User: The target is a MmcQ/YjbR family DNA-binding protein from Bacteroidota: MITTETFRKLALSFPGTMEAPHFDRAAFKVINKRIFATMHEASSMVNIKLSPADQPVYCSFDDAAVYPVPNKWGQQGWTTFELKKIPEALALDALNTAYNDVFKKK

The starting binder is an antibody Fv: VH: QVQLVQSGAEVKKPGASVKVSCKASGYTSDLDKMHWVRQAPGQGLEWMGRIHIETGSTKYAPRLQDRVTMTRDTSTSTVYMELSSLRSEDTAVYYCARAGFRPYSRWYWGQGTTVTVSS VL: DVVMTQSPLSLPVTLGQPASISCKSSQSLVLNNGYSRLNWFQQRPGQSPRRLIYEVSNRDSGVPDRFSGSGSGTDFTLKISRVEAEDVGVYYCMQLTVHPYTFGQGTRLEIK

The two are predicted to dock like this:
């Protein structure tokens, strides 16, 4: 459904975002703010930081394609999206939500 | 702004199958789902299942899952619901209902398709 | 399956008077985020259903403010502050929290 190149383009389309290496992944962050998404290119899998409130909405799209990251990361809202199994519109919607959440206070 | 038009009424015998179509026009989203809901004469609403428009992914009510199939044709903006091994209890009005991915997204309903199963 | 139980099943009401419809679920509908995916639908005679309320208490666009929803957990209520002739029909609650999605059995509102 969506390539890693398309995902990268979408993640960087938001004002003030940048890409940086993060272990074996690409990380996407707002300059001077936290990372809101990561991408493992070899597997075509991405993690997007959602709120715990939003996470169930995205997982309900298709729980075989969208599911929490294991352990505490998932409990904090980190959510795995399998790029080959989702439409581009879902990835963009999730990225937009995660981007805007960067500016919210805890 | 979205309109859903369903195929016409059907009369079937027990053991046959029926395939109802639901065509969308107007502004729609790739994240939309199509639900199918039926209503037997004088009875309440029963959810049958849903299909995700973009991916074709389906979920069916467990008591119908062996007999129901939902498909879509994105080129014609049409969703199909097929119910096999029909019984008299399947006599109902069948509705398609298009819903967005988020809770606040508006629901749009087709006009309903009457399916009568009689010997 | 989650059973949604509505009461009353038949609700005769005088024009201009309030109406209240109860919907109870066989299990809690609260998601981890504290919200419940509980909708209310109206079906006027001879028509397709339409949604009135989503997530317990939010009115859809174009729904008159005389309609309100409330509740939490397992107990939910639809209220009409002043019933009008156009409100005749059957009202259904629906839960969309737990697969499979289920409706209440419906409440028929009539003007007496």

Where do they meet?

Advisor: All structures and outcomes here are computed predictions, with no assay behind them. The Fv sits across two helical stretches of the target, one carrying Val57, Tyr58 and Phe61, the other Ala89, Leu90, Asp93 and Thr97, and reaches the adjoining loops. Numbering is sequential along each chain. Binder residues are marked VH or VL, and unmarked residues are the target's.

User: With the starting design as the current lead, what does VH R102E do?

Advisor: VH Arg102, in CDR-H3, forms a salt bridge with Asp93 and hydrogen bonds to Tyr58 and Thr97. The design ranks far lower and has no reliable pose. Reversing the charge probably turns attraction to Asp93 into repulsion.

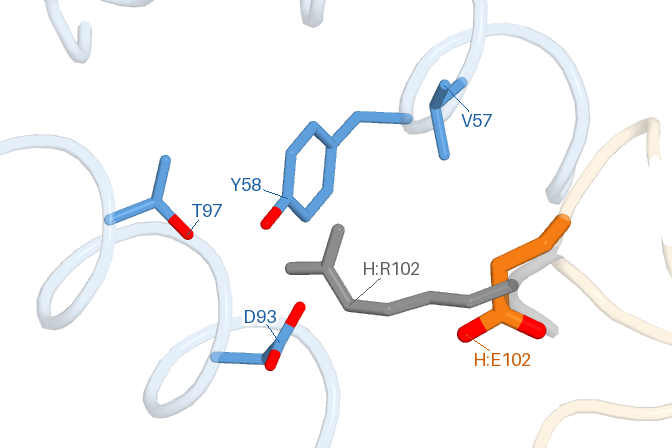
VH R102E, with the old side chain gray, the new one orange, and target Val57, Tyr58, Asp93 and Thr97 blue. The close-ups each come from a single predicted structure, whose polar contacts are dashed; some don't hold up in repeat predictions, and the text doesn't count them.

User: And VH R102I?

Advisor: This replaces the same arginine with a branched hydrocarbon. It is a large predicted loss, leaving the Fv's placement uncertain. Isoleucine can form neither the salt bridge nor the side-chain hydrogen bonds, which likely explains it.

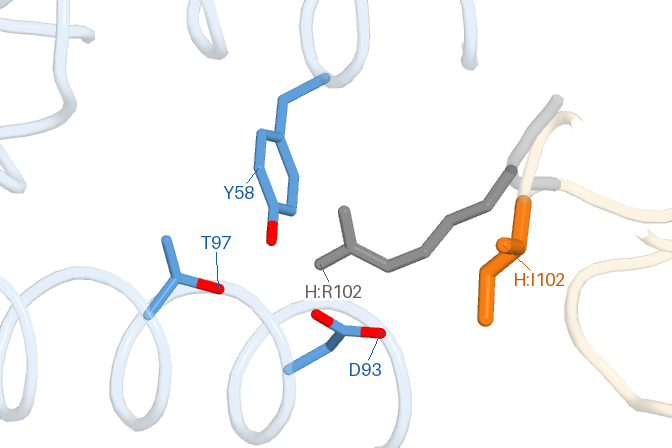
VH R102I beside target Tyr58, Asp93 and Thr97.

User: What about VH L31Y?

Advisor: VH Leu31, in CDR-H1, rests against Ala89 and Leu90. Tyrosine is strongly disfavored by the calculation. No dependable complex emerges, but its larger, rigid ring may fit poorly against this helix.

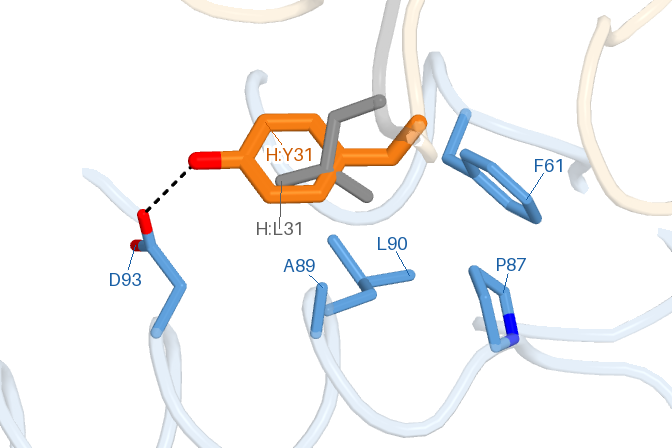
VH L31Y among target Phe61, Pro87, Ala89, Leu90 and Asp93.

User: How does VH R102N fare?

Advisor: A neutral amide replaces the arginine that reaches Tyr58, Asp93 and Thr97. This design ranks far lower, with no settled pose. Asparagine can form hydrogen bonds, but it presumably lacks the reach and charge needed here.

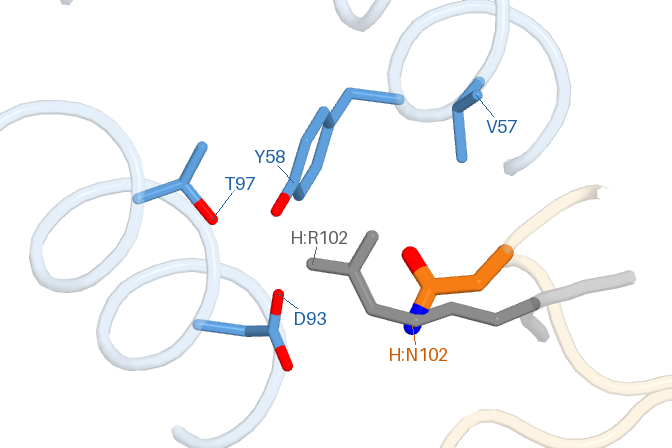
VH R102N with target Val57, Tyr58, Asp93 and Thr97.

User: What happens with VH D30F?

Advisor: VH Asp30, in CDR-H1, only grazes Ala89. The ranking is about the same, so the current lead stays. Phenylalanine does lie against Ala89, but covering such a small side chain seems to add little.

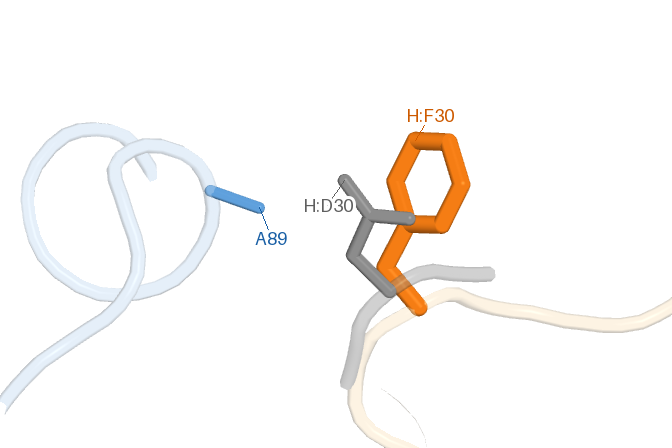
VH D30F next to target Ala89.

User: And VH F101S?

Advisor: VH Phe101, in CDR-H3, nestles against Val57, Tyr58 and Leu90, spanning both helices. Serine brings a large predicted loss, and the Fv cannot be placed with confidence. A small polar side chain probably leaves this hydrophobic patch unfilled.

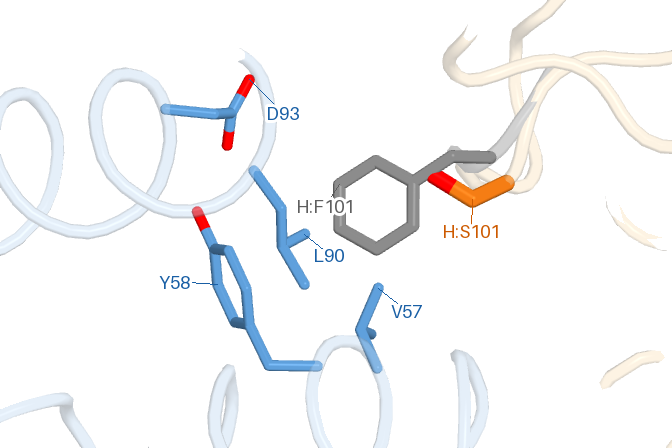
VH F101S, laid onto the earlier design's pose, with target Val57, Tyr58, Leu90 and Asp93.

User: What does VH H52S change?

Advisor: VH His52, in CDR-H2, leans on Phe61. The design ranks about level with the current lead and is not kept. Serine hardly reaches Phe61, while VH Lys33 gains a hydrogen bond to that residue's backbone, perhaps offsetting the lost packing.

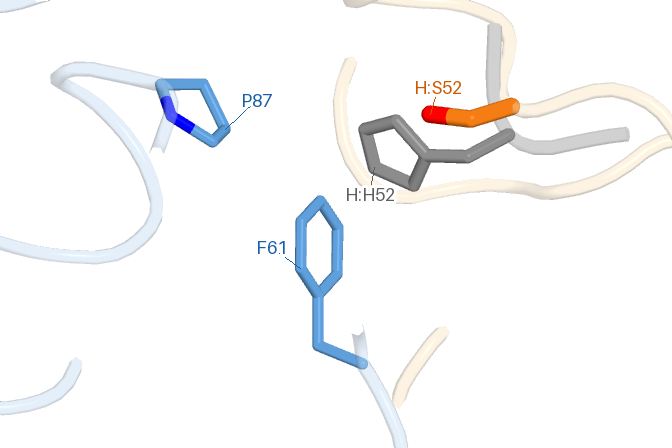
VH H52S near target Phe61 and Pro87.

User: Suppose VH K59Y, VH R102I and VL N33I come together?

Advisor: VH Lys59, in CDR-H2, brushes Asp63, and VL Asn33, in CDR-L1, sits against Ala53. VH Arg102 engages Tyr58, Asp93 and Thr97. The combination is strongly disfavored and yields no trustworthy pose. VH R102I is a large predicted loss alone and could account for this, so the other mutations cannot be judged.

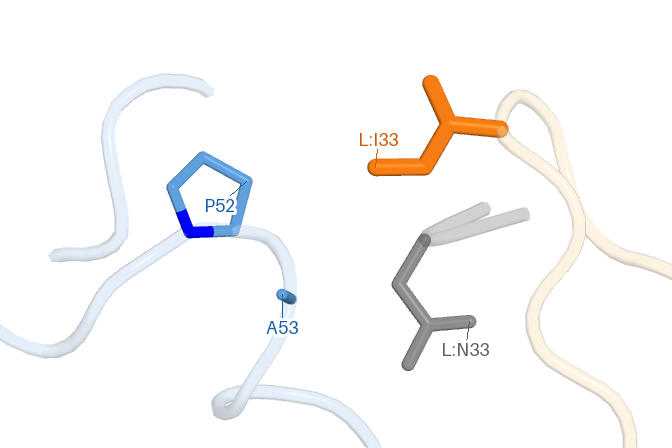
VL N33I, overlaid on the earlier design's pose, beside target Pro52 and Ala53.

User: What about VH R102T with VL N33I and VL R37L?

Advisor: The same VH Arg102 and VL Asn33 contacts are involved, along with VL Arg37 in CDR-L1, which just reaches Ser60. The design ranks far lower, and its contacts are unresolved. Losing the salt bridge to Asp93 is a likely cause, although the threonine is not examined alone.

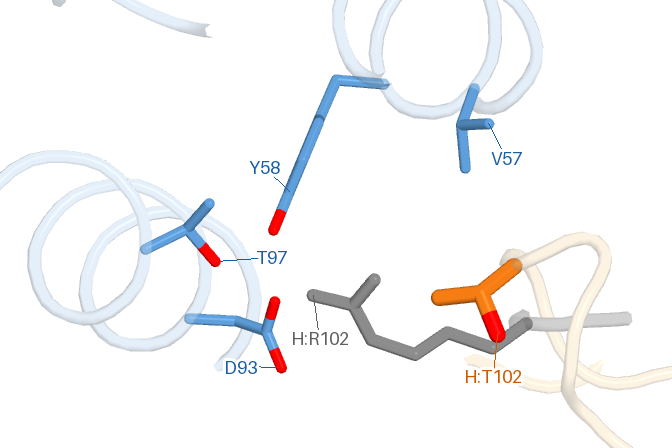
VH R102T with target Val57, Tyr58, Asp93 and Thr97.

User: How does VH S57R do?

Advisor: VH Ser57, in CDR-H2, makes only glancing contact with Asp62. The mutation is a large predicted gain, and this design becomes the current lead. Arginine forms a salt bridge with Asp62 and lies along Lys85. That puts two positive charges close together, but pairing with the acidic loop apparently outweighs the repulsion.

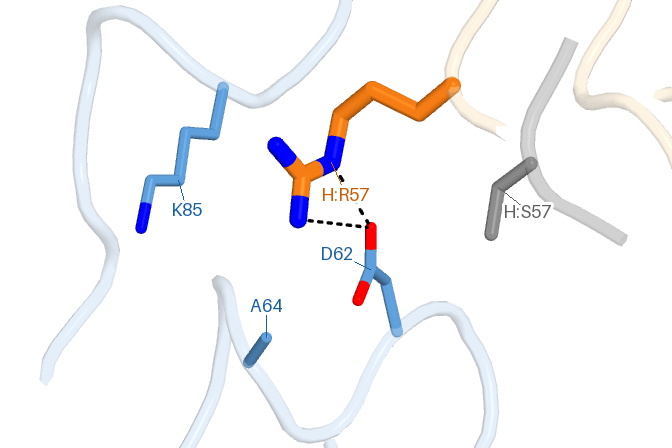
VH S57R among target Asp62, Ala64 and Lys85.

User: What if VH I53P, VL R37W and VL V98H are added to that?

Advisor: In the current lead, VL Arg37 hydrogen-bonds to Ser60. Neither VH Ile53 in CDR-H2 nor VL Val98 in CDR-L3 touches the target consistently. The calculation favors this design, and all three mutations carry forward.

VL Trp37 covers Pro56, Val57 and Ser60, while the other two new residues still make no lasting contact. VH Lys33 gains a hydrogen bond to the Ser60 backbone and packing against Phe61, and VH Pro103 meets Val57, though VH Glu54 eases off Pro87. A broad ring plausibly suits this largely nonpolar helical surface, but the credit belongs to the set.

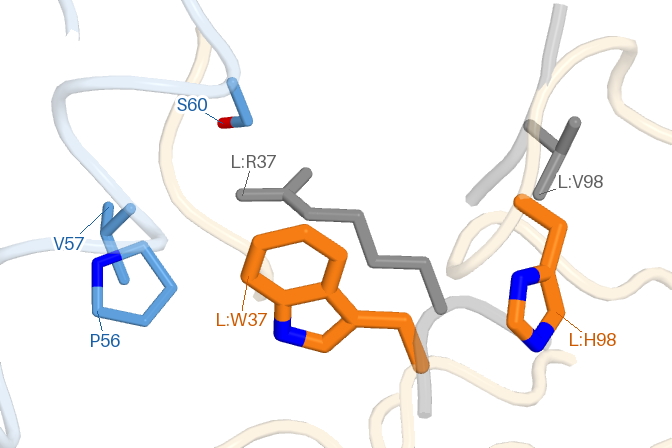
VL R37W and VL V98H, with target Pro56, Val57 and Ser60.

User: What comes of VH D30N, VH E54I and VH K59H?

Advisor: VH Asp30 skims Pro87 and Ala89, VH Glu54 in CDR-H2 skims Pro87, and VH Lys59 now forms a salt bridge with Asp63. The design ranks lower, so the current lead stands.

VH Asn30 keeps the same faint contacts, VH Ile54 has no stable partner, and VH His59 rests on Asp62. The VH Lys33 hydrogen bond moves from the backbone of Ser60 to that of Phe61, and VH Arg50 takes up the Ser60 backbone. VH His52 loses its bond to the Phe61 backbone and meets Pro87. Giving up the Asp63 salt bridge may be the main cost, but it is not isolated.

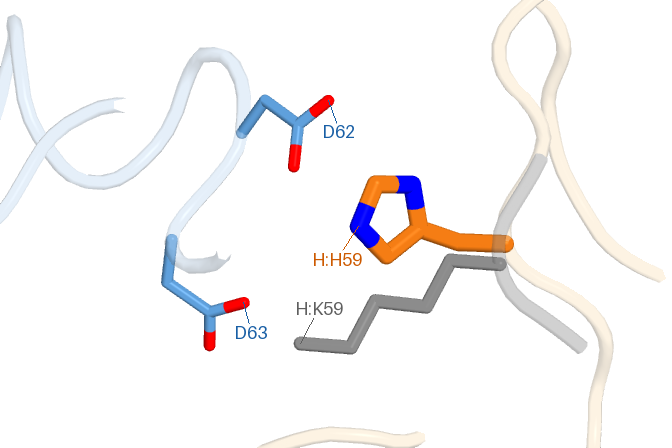
VH K59H beside target Asp62 and Asp63.

User: And VH T55N, VH R57D and VL N33S?

Advisor: VH Thr55, in CDR-H2, contacts Met1 and Pro87, and VH Arg57 pairs with Asp62 alongside Lys85. VL Asn33 hydrogen-bonds to the Ala53 backbone and touches Ala53 and Pro56. The result is a large predicted loss.

VH Asn55 only brushes Phe61 and Pro87, VL Ser33 keeps just the Ala53 packing, and VH Asp57 sets a negative charge near Asp62. VH Lys33 loses its Ser60 bond and Phe61 packing. New contacts join VH Leu31 to Asp93, VH Arg50 to the Phe61 backbone and VL Leu31 to Pro56. Trading a salt bridge for repulsion is the likeliest cause, though all three mutations may contribute.

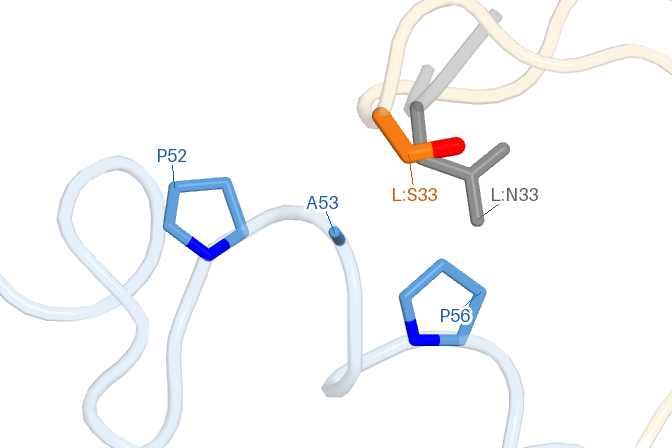
VL N33S near target Pro52, Ala53 and Pro56.

User: What does VH H52I do?

Advisor: In the current lead, VH His52 lies against Phe61 and hydrogen-bonds to its backbone. The design ranks higher and takes over as the current lead. Isoleucine contacts both Phe61 and Asp62, VH Lys33 picks up a bond to the Phe61 backbone, and VH Leu31 and VH Glu54 settle against Pro87. Since serine made little difference in the starting design, histidine seems dispensable, and isoleucine may simply fit more snugly.

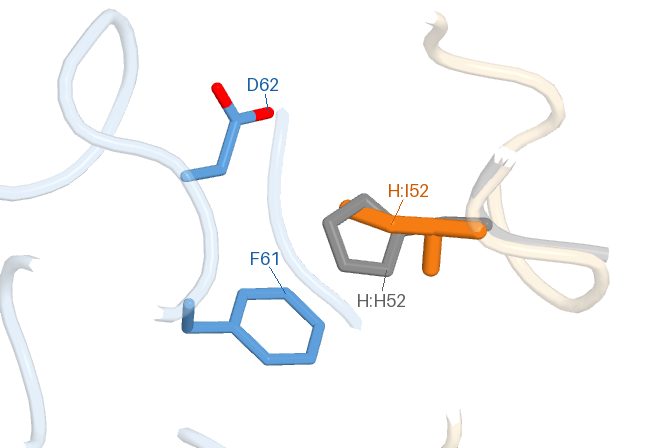
VH H52I with target Phe61 and Asp62.

User: What about VL N33S alone?

Advisor: VL Asn33 still bonds to the Ala53 backbone and touches Ala53 and Pro56. The ranking is essentially unchanged, and asparagine stays. Serine retains only the packing against Ala53, suggesting that the other two contacts count for little.

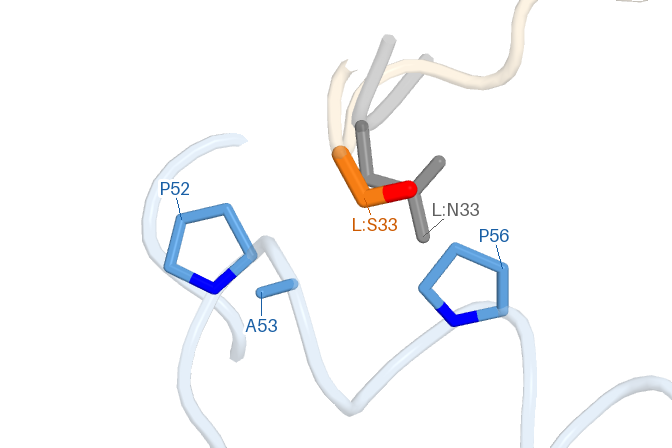
VL N33S beside target Pro52, Ala53 and Pro56.

User: How does VH L31K compare?

Advisor: VH Leu31 now lies among Phe61, Pro87, Ala89 and Leu90. The calculation has no clear preference, so leucine remains. Lysine gives up Phe61 and Pro87 but runs along Ala89, Leu90 and Asp93, forming a salt bridge with Asp93. Its flexible chain may fit where tyrosine's ring could not, with the charge pair compensating for lost packing.

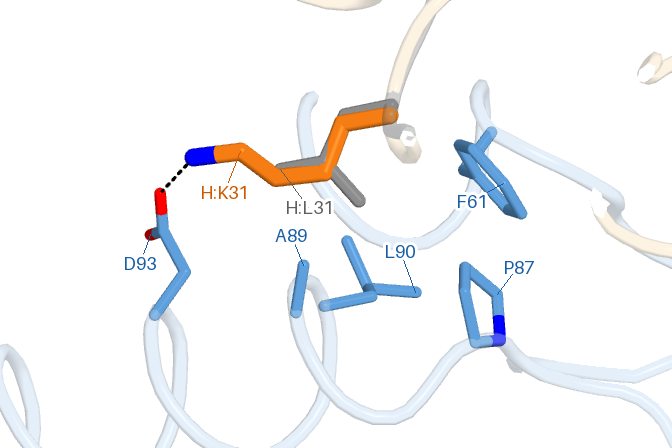
VH L31K among target Phe61, Pro87, Ala89, Leu90 and Asp93.

User: And VH K33N, VH I52L and VL W37R?

Advisor: VH Lys33, in CDR-H1, bonds to the backbones of Ser60 and Phe61 and leans on Phe61. VH Ile52 contacts Phe61 and Asp62, and VL Trp37 covers Pro56, Val57 and Ser60. This design is disfavored and is set aside.

VH Asn33 scarcely reaches Phe61, VH Leu52 keeps isoleucine's partners, and VL Arg37 hydrogen-bonds to Ser60 and the Pro56 backbone. VH Leu31 also loses Pro87. The missing lysine bonds and tryptophan packing are both plausible causes, and this design cannot separate them.

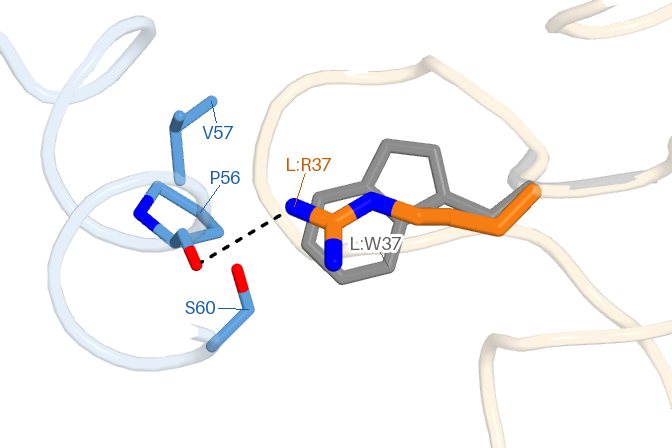
VL W37R with target Pro56, Val57 and Ser60.

User: Which design is best overall?

Advisor: The one carrying VH H52I, VH I53P, VH S57R, VL R37W and VL V98H, which ranks far higher than the start and has a confidently predicted interface.

Its sequence is: VH: QVQLVQSGAEVKKPGASVKVSCKASGYTSDLDKMHWVRQAPGQGLEWMGRIIPETGRTKYAPRLQDRVTMTRDTSTSTVYMELSSLRSEDTAVYYCARAGFRPYSRWYWGQGTTVTVSS VL: DVVMTQSPLSLPVTLGQPASISCKSSQSLVLNNGYSWLNWFQQRPGQSPRRLIYEVSNRDSGVPDRFSGSGSGTDFTLKISRVEAEDVGVYYCMQLTHHPYTFGQGTRLEIK

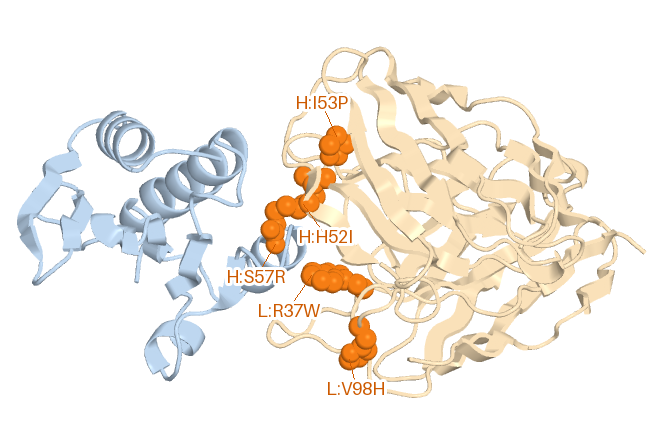
The whole final complex, with the target pale blue, the binder pale orange and the side chains that differ from the start as orange spheres.

User: So what does this target want from a binder?

Advisor: The predictions favor a hydrophobic center flanked by positive charges. In the center, they favor the aromatic VH Phe101 against Val57, Tyr58, Phe61 and Leu90, and the branched VH Ile52 on Phe61. On the flanks, they favor long, positive side chains: VH Arg102 for Asp93 and VH Arg57 for Asp62. VL Trp37 over Pro56 and Val57, VH Lys33 at the Ser60 and Phe61 backbone, and VH Lys59 at Asp63 also appear useful, though that evidence comes from combined mutations.

VH position 31 accepts leucine or lysine, and there is some latitude at VH position 30 and VL position 33. The predictions argue against replacing VH Arg102, shrinking VH Phe101 to serine or putting tyrosine at VH position 31, and probably against facing Asp62 with another acid.